# A minibinder against chorismate--pyruvate lyase, residue by residue

The target was chorismate--pyruvate lyase from Moraxella, and its partner was a helical minibinder of 64 residues.

Target sequence: MPMDEILDHLPPKLADFVFTQGSLTARLEAHSKKPLKVEIIYQGYQPLTFAQKSQLGLPPNRPQMAWVRSVKLYGDTDAWVLAKSIFPLSSLTGSLARLKALGATPIGYVLFKKRQQLPLKRHFYRYDGQIGRQTVYDINGRKILIDELFLAAFQASLDQ

Starting binder: MTADEILNIFNYILYTLFDANKNNETIPKKTLASWLAFVNEYAEHFPPDLIAIVKQLIAKLSKR

Predicted starting complex, target first:
């Protein structure tokens, strides 16, 4: 699906969040007027998919293991964002290794705490009518992949 | 051995252990012993929880 079709008919208020550079967590909390609640869906080691290896610039024909954390972010009673953080083993060194122990802390809060991180690249997609974005960050030579799906409840919250 | 070579070998070992465990497959005991030696030699290159997981998988598959 071409990018123009993926981004077609994107409501302006939603687009403002989808195209946010920097901390999405901070923008979501400004909208909710309270800290986001985090529900951990899964975290653990698993192999990268072919698509994930390609996006991270890793050899697609070699096995690549990663630490993966999947969470729901709540601005109210319903989930607003399904977020997945993907750390290839090559990126689990130094300060980034600490991100494995986030618990109920949104990764954006830690990732952007002291300085702005700009996307190396970002791709948009649709899943079940919902807009998502996959962002690669390069942090001192260590690439991570952040996948964020904006859920229907979030769009409903913007329509108010 | 370079850091990249260590990482490539570790990725291969970990993936293979995960796959064999998931599919109830076997790995030769001599191979598992060789992998344990590698993991012990380079353990400080990787997160301690990952090293523990790898050693647990090697021990599990060695009991066959």
């Amino acid at each position: 699906m071409p990018m123009d079709e993926i981004l077609d008919h994107l409501p302006p208020k939603l687009a403002d969040f989808v195209f946010t550079q920097g901390s999405l967590t901070a923008r979501l909390e400004a909208h909710s007027k309270k800290p986001l609640k985090v529900e951990i869906i899964y975290q653990g080691y698993q192999p990268l998919t072919f698509a994930q290896k390609s996006q991270l610039g890793l050899p697609p024909n070699r096995p690549q293991m990663a630490w993966v954390r999947s969470v729901k972010l709540y601005g109210d009673t319903d989930a607003w964002v399904l977020a997945k953080s993907i750390f290839p083993l090559s990126s689990l060194t130094g300060s980034l290794a600490r991100l494995k122990a986030l618990g109920a802390t949104p990764i954006g809060y830690v990732l952007f705490k002291k300085r702005q991180q700009l996307p190396l690249k970002r791709h948009f997609y649709r899943y079940d009518g919902q807009i998502g974005r996959q962002t690669v960050y390069d942090i001192n030579g260590r690439k991570i992949l952040i996948d964020e799906l904006f859920l229907a409840a979030f769009q409903a919250s913007l329509d108010q | 051995m370079t850091a990249d070579e260590i990482l490539n070998i570790f990725n291969y070992i970990l993936y293979t252990l995960f796959d064999a465990n998931k599919n109830n497959e076997t790995i030769p005991k001599k191979t598992l012993a060789s992998w344990l030696a590698f993991v012990n030699e380079y353990a400080e290159h990787f997160p301690p929880d990952l090293i523990a997981i790898v050693k647990q998988l090697i021990a599990k598959l060695s009991k066959r």

The site on the target combined strand residues Tyr45, Pro47, Met65 and Trp67, loop residues Arg62, Pro63 and Gln64, and helical residues Leu89, Ser90 and Lys100. The binder faced it with its first and third helices. Every gain, loss or tie below, like every structure, is a computational estimate rather than a measurement.

## Around the target's Leu89 and Ser90

The first step put phenylalanine in place of the binder's Leu7, and predicted recognition of the target was poorer than in the starting design. Leu7, in the first helix, had rested against the target's Leu89 and Ser90. With the larger, stiffer ring there, the binder could not be placed reliably.

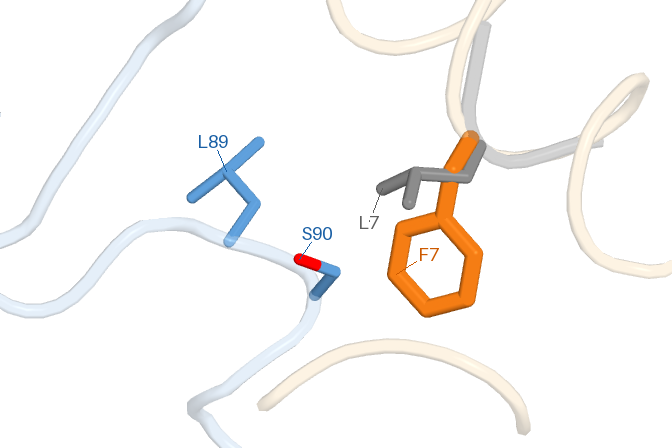
Phenylalanine (orange) in place of Leu7 (gray), with the target's Leu89 and Ser90 in blue. Here and below, any dashes link polar atoms that lie close in one sampled model; the description keeps to bonds found in a majority of the models.

Judged against the start, tyrosine in place of Leu7 diminished predicted binding. The pose was again uncertain, and adding a hydroxyl to the ring appeared to offer no remedy, despite the nearby target serine.

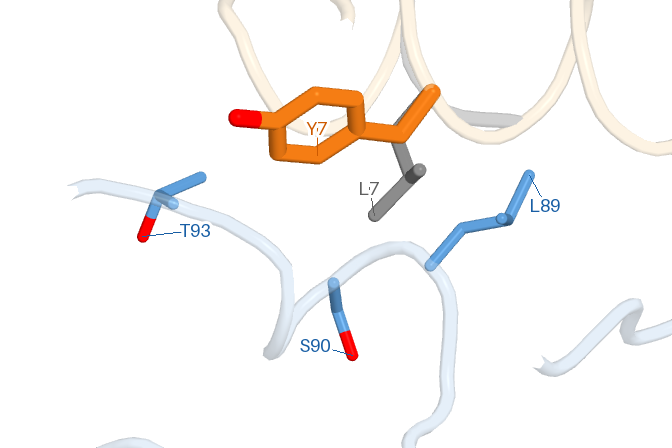
Tyrosine in place of Leu7, overlaid on the earlier pose beside the target's Leu89, Ser90 and Thr93.

With leucine in place of the binder's Pro47, computed binding went down. This loop proline had only grazed the target's Tyr45, Leu92 and Lys100, which hardly explains why the variant lacked a dependable pose. Proline restricts the backbone, so it may have helped shape the loop.

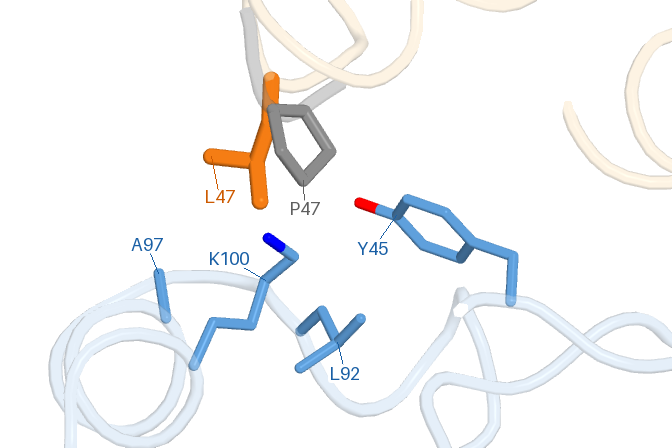
Leucine in place of the binder's Pro47, near the target's Tyr45, Leu92, Ala97 and Lys100.

In the variant with arginine in place of Leu50, modelled recognition was far poorer than at the start. From the third helix, Leu50 had lain against the target's Tyr45 and Leu89. No convincing complex emerged, probably because a long, charged side chain is costly to bury between those residues.

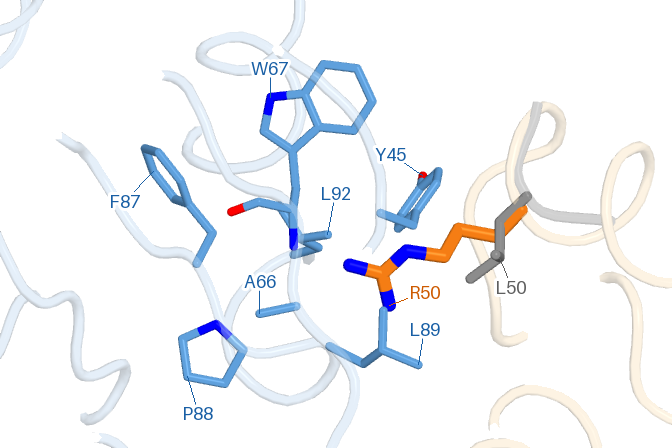
Arginine in place of Leu50, overlaid on the earlier pose among target residues including Tyr45, Trp67 and Leu89.

Compared with the start, lysine in place of Leu7 greatly weakened expected binding. The binder's position became doubtful. Lysine is flexible and charged, and presumably made a poor substitute for a branched hydrocarbon against the target's Leu89.

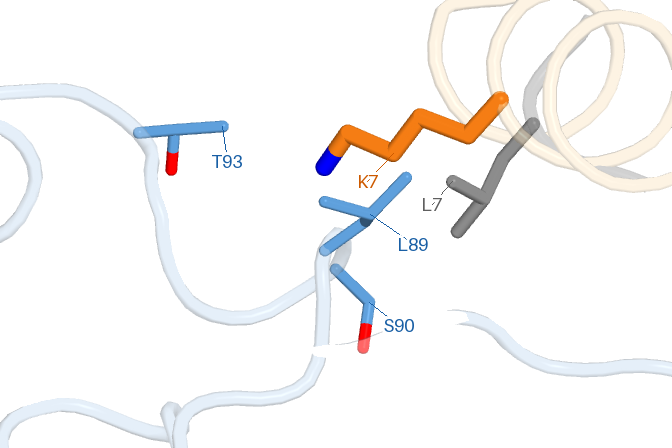
Lysine in place of Leu7, with the target's Leu89, Ser90 and Thr93.

Serine in place of Leu7 sent predicted binding sharply down. There was no trustworthy pose to inspect, but serine was likely too short and polar to cover the target's Leu89 and Ser90 as leucine had.

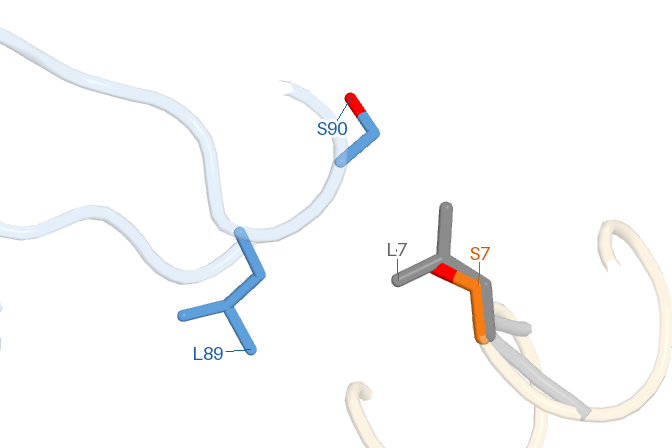
Serine in place of Leu7, beside the target's Leu89 and Ser90.

## The first helix over the target's Met65

With glutamate in place of Leu14, computed recognition was far poorer than in the start, still the best design so far. Leu14 had leaned on the target's Met65, and the variant found no settled placement. A methionine side chain offers a carboxylate little in return for lost water, which may account for the result.

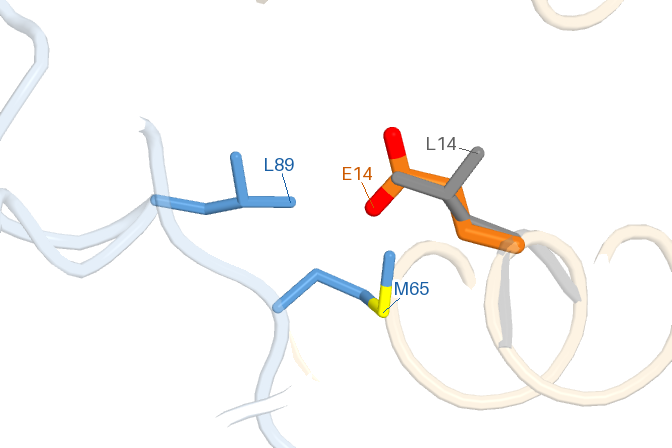
Glutamate in place of Leu14, overlaid on the earlier pose near the target's Met65 and Leu89.

Judged against the start, valine in place of Tyr15 improved predicted binding. The tyrosine had touched the target's Pro47, Pro63 and Met65, whereas valine kept only the prolines. A compact nonpolar group apparently fitted those rings better than a bulky phenol. Val15 was carried forward in the new best design so far.

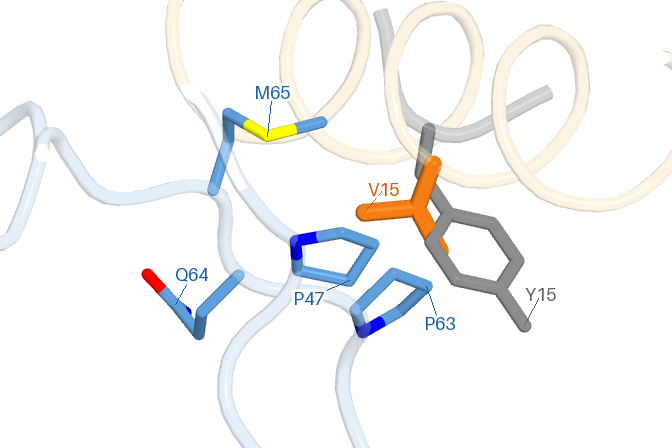
Valine in place of Tyr15, with the target's Pro47, Pro63, Gln64 and Met65.

## The target's Leu89, Tyr45 and Lys100

Phenylalanine in place of Leu7, now alongside Val15, brought modelled binding down from the best design so far. This time the ring could be placed, and it met the target's Leu89 and Ser90 just as leucine did. The contacts alone therefore did not explain the loss, though a poorer match in shape is plausible.

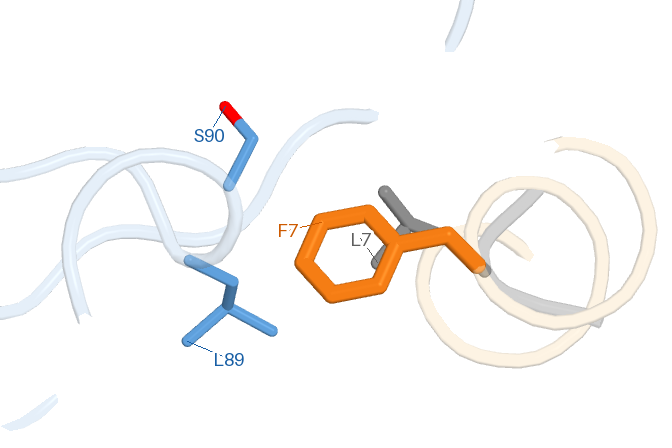
Phenylalanine in place of Leu7, next to the target's Leu89 and Ser90.

In the variant with arginine in place of Asp49, predicted recognition was far poorer than in the Val15 design. This third-helix aspartate had pressed against the target's Tyr45, hydrogen-bonded to it, and formed a salt bridge with Lys100. Reversing the charge probably turned that attraction into repulsion, and no reliable pose remained.

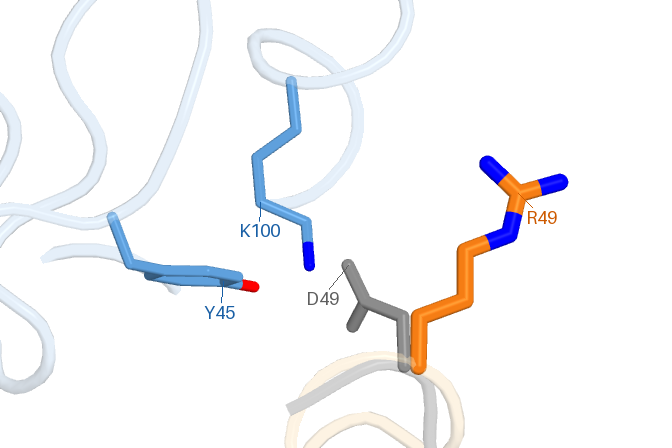
Arginine in place of Asp49, with the target's Tyr45 and Lys100.

Against the same design, glutamate in place of Leu50 greatly diminished computed binding. The complex was left poorly defined. Both charges had now fared badly here, suggesting that the target's Tyr45 and Leu89 called for a hydrophobic partner, even with Lys100 nearby.

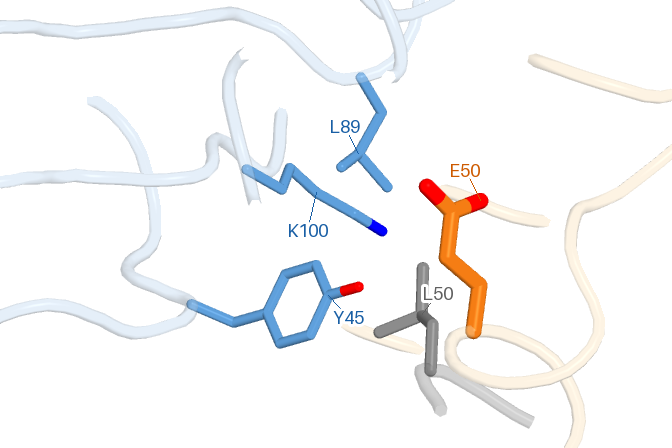
Glutamate in place of Leu50, near the target's Tyr45, Leu89 and Lys100.

## Along the binder's first helix

With valine in place of Asn11, expected binding fell far below that of the best design so far. Asn11 had lain against the target's Gln64, hydrogen-bonding to it and to the backbone of Met65. Valine's side chain can make neither bond, a likely reason the binder no longer docked convincingly.

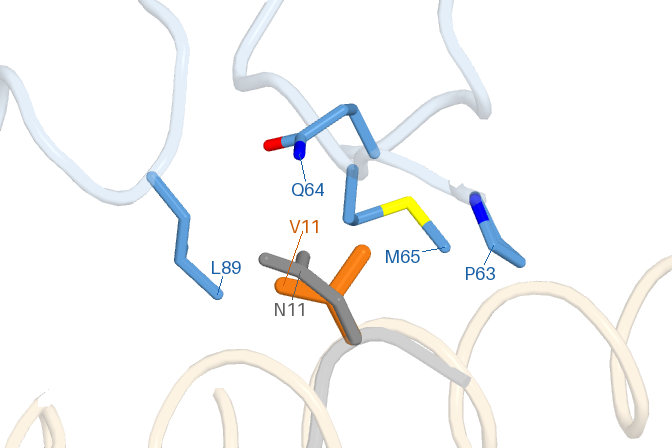
Valine in place of Asn11, overlaid on the earlier pose by the target's Pro63, Gln64, Met65 and Leu89.

In the variant with leucine in place of Phe18, modelled recognition was far poorer than in the Val15 design. The ring had spanned the target's Tyr45, Pro47 and Met65, and without it the pose was uncertain. Being hydrophobic was seemingly not enough, and the breadth of an aromatic face may have mattered.

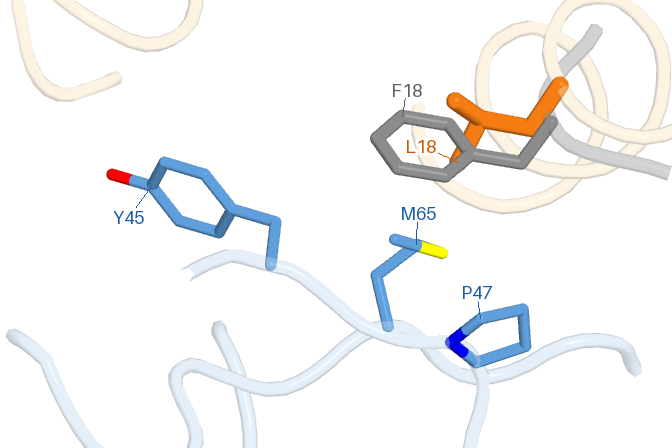
Leucine in place of Phe18, with the target's Tyr45, Pro47 and Met65.

Judged against the Val15 design, leucine in place of Tyr12 improved predicted binding. Tyrosine had only brushed the target's Pro63, while leucine settled against it, plausibly extending the nonpolar contact with that loop. Leu12 joined Val15 in the best design so far.

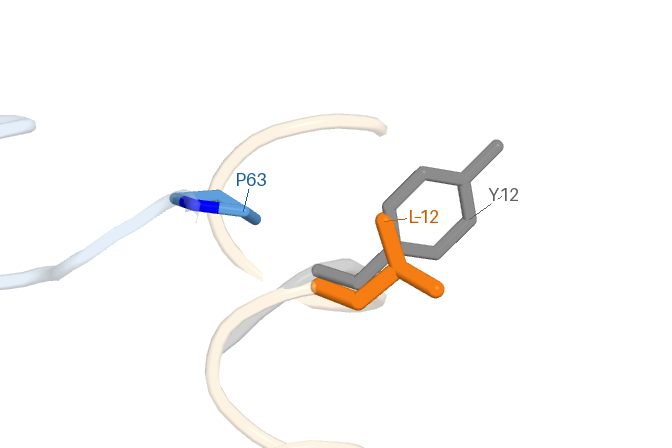
Leucine in place of Tyr12, beside the target's Pro63.

Threonine in place of Ile9 left computed binding about level with that design. Neither side chain made a lasting contact with the target, consistent with a position outside the interface. The mutation was not kept.

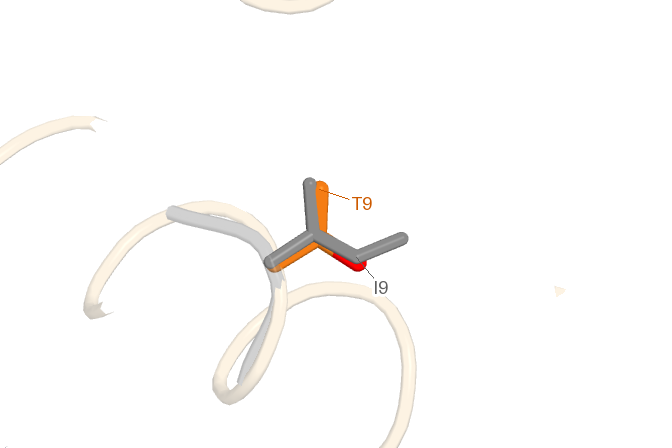
Threonine in place of Ile9, with no target residue near enough to draw.

In the variant with alanine in place of Leu14, predicted recognition was greatly improved over the best design so far. Alanine still touched the target's Met65. Elsewhere, the binder's Val15 gained contact with the target's Gln64 and Met65, and the binder's Pro47 reached the target's Leu89. Trimming the side chain to a methyl group may have let the whole binder sit closer. Ala14 was carried forward with Leu12 and Val15.

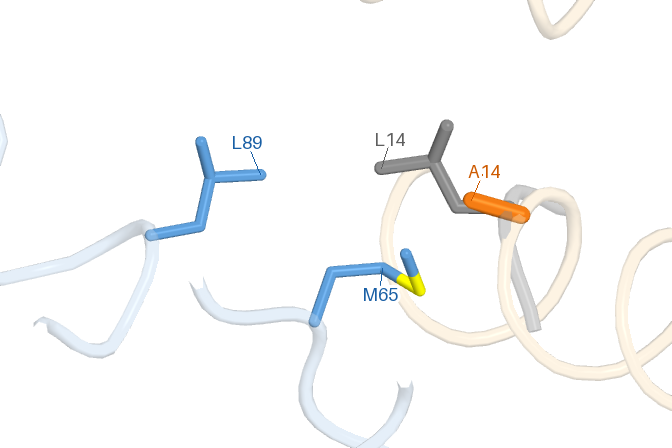
Alanine in place of Leu14, with the target's Met65 and Leu89.

Compared with that design, isoleucine in place of Ala14 greatly reduced modelled binding. Isoleucine also met the target's Met65, so simply making that contact was not decisive. Its bulk probably held the helix away, as leucine's may have done, and its branching near the backbone suits a helix less well than alanine does.

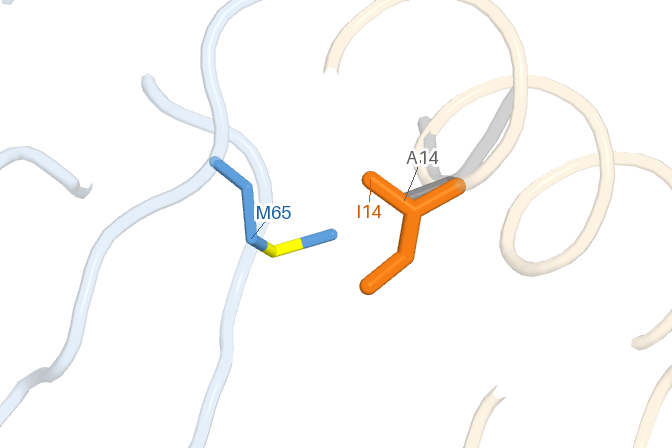
Isoleucine in place of Ala14, beside the target's Met65.

## The interface as a whole

The best design overall carried leucine in place of Tyr12, alanine in place of Leu14 and valine in place of Tyr15. It was predicted to bind far better than the start, and its interface was modelled with confidence.

Final binder: MTADEILNIFNLIAVTLFDANKNNETIPKKTLASWLAFVNEYAEHFPPDLIAIVKQLIAKLSKR

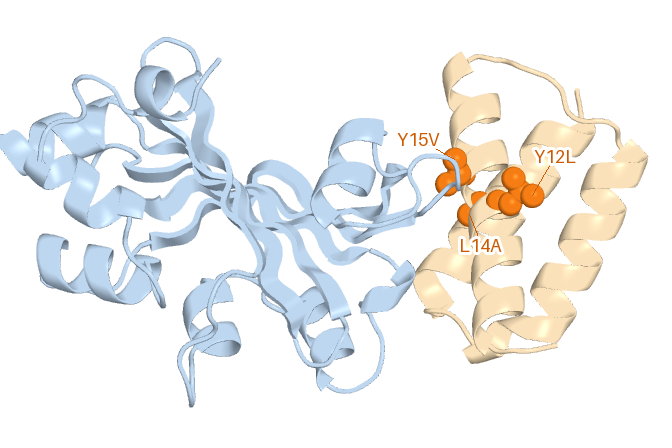
The final complex, with the target pale blue, the binder pale orange and the side chains that differ from the start as orange spheres.

For this target, the predictions favored a closely fitted hydrophobic face with polar anchors. On the binder, that meant leucines at positions 7 and 50 around the target's Leu89, and an aromatic Phe18 across its Tyr45, Pro47 and Met65. The anchors were Asn11, bonded to the target's Gln64 and Met65 backbone, and Asp49, paired with its Tyr45 and Lys100. Facing the target's Pro63 and Met65, the smaller aliphatic residues Leu12, Ala14 and Val15 were preferred, and proline was worth keeping at binder position 47. The binder's Phe10, Phe46 and Ile53 also made contact but were never varied.

The predictions argued against charge at binder positions 7, 14 and 50, rings or serine at 7, bulk at 14, and a positive residue at 49, as well as against giving up the amide at 11 or the ring at 18.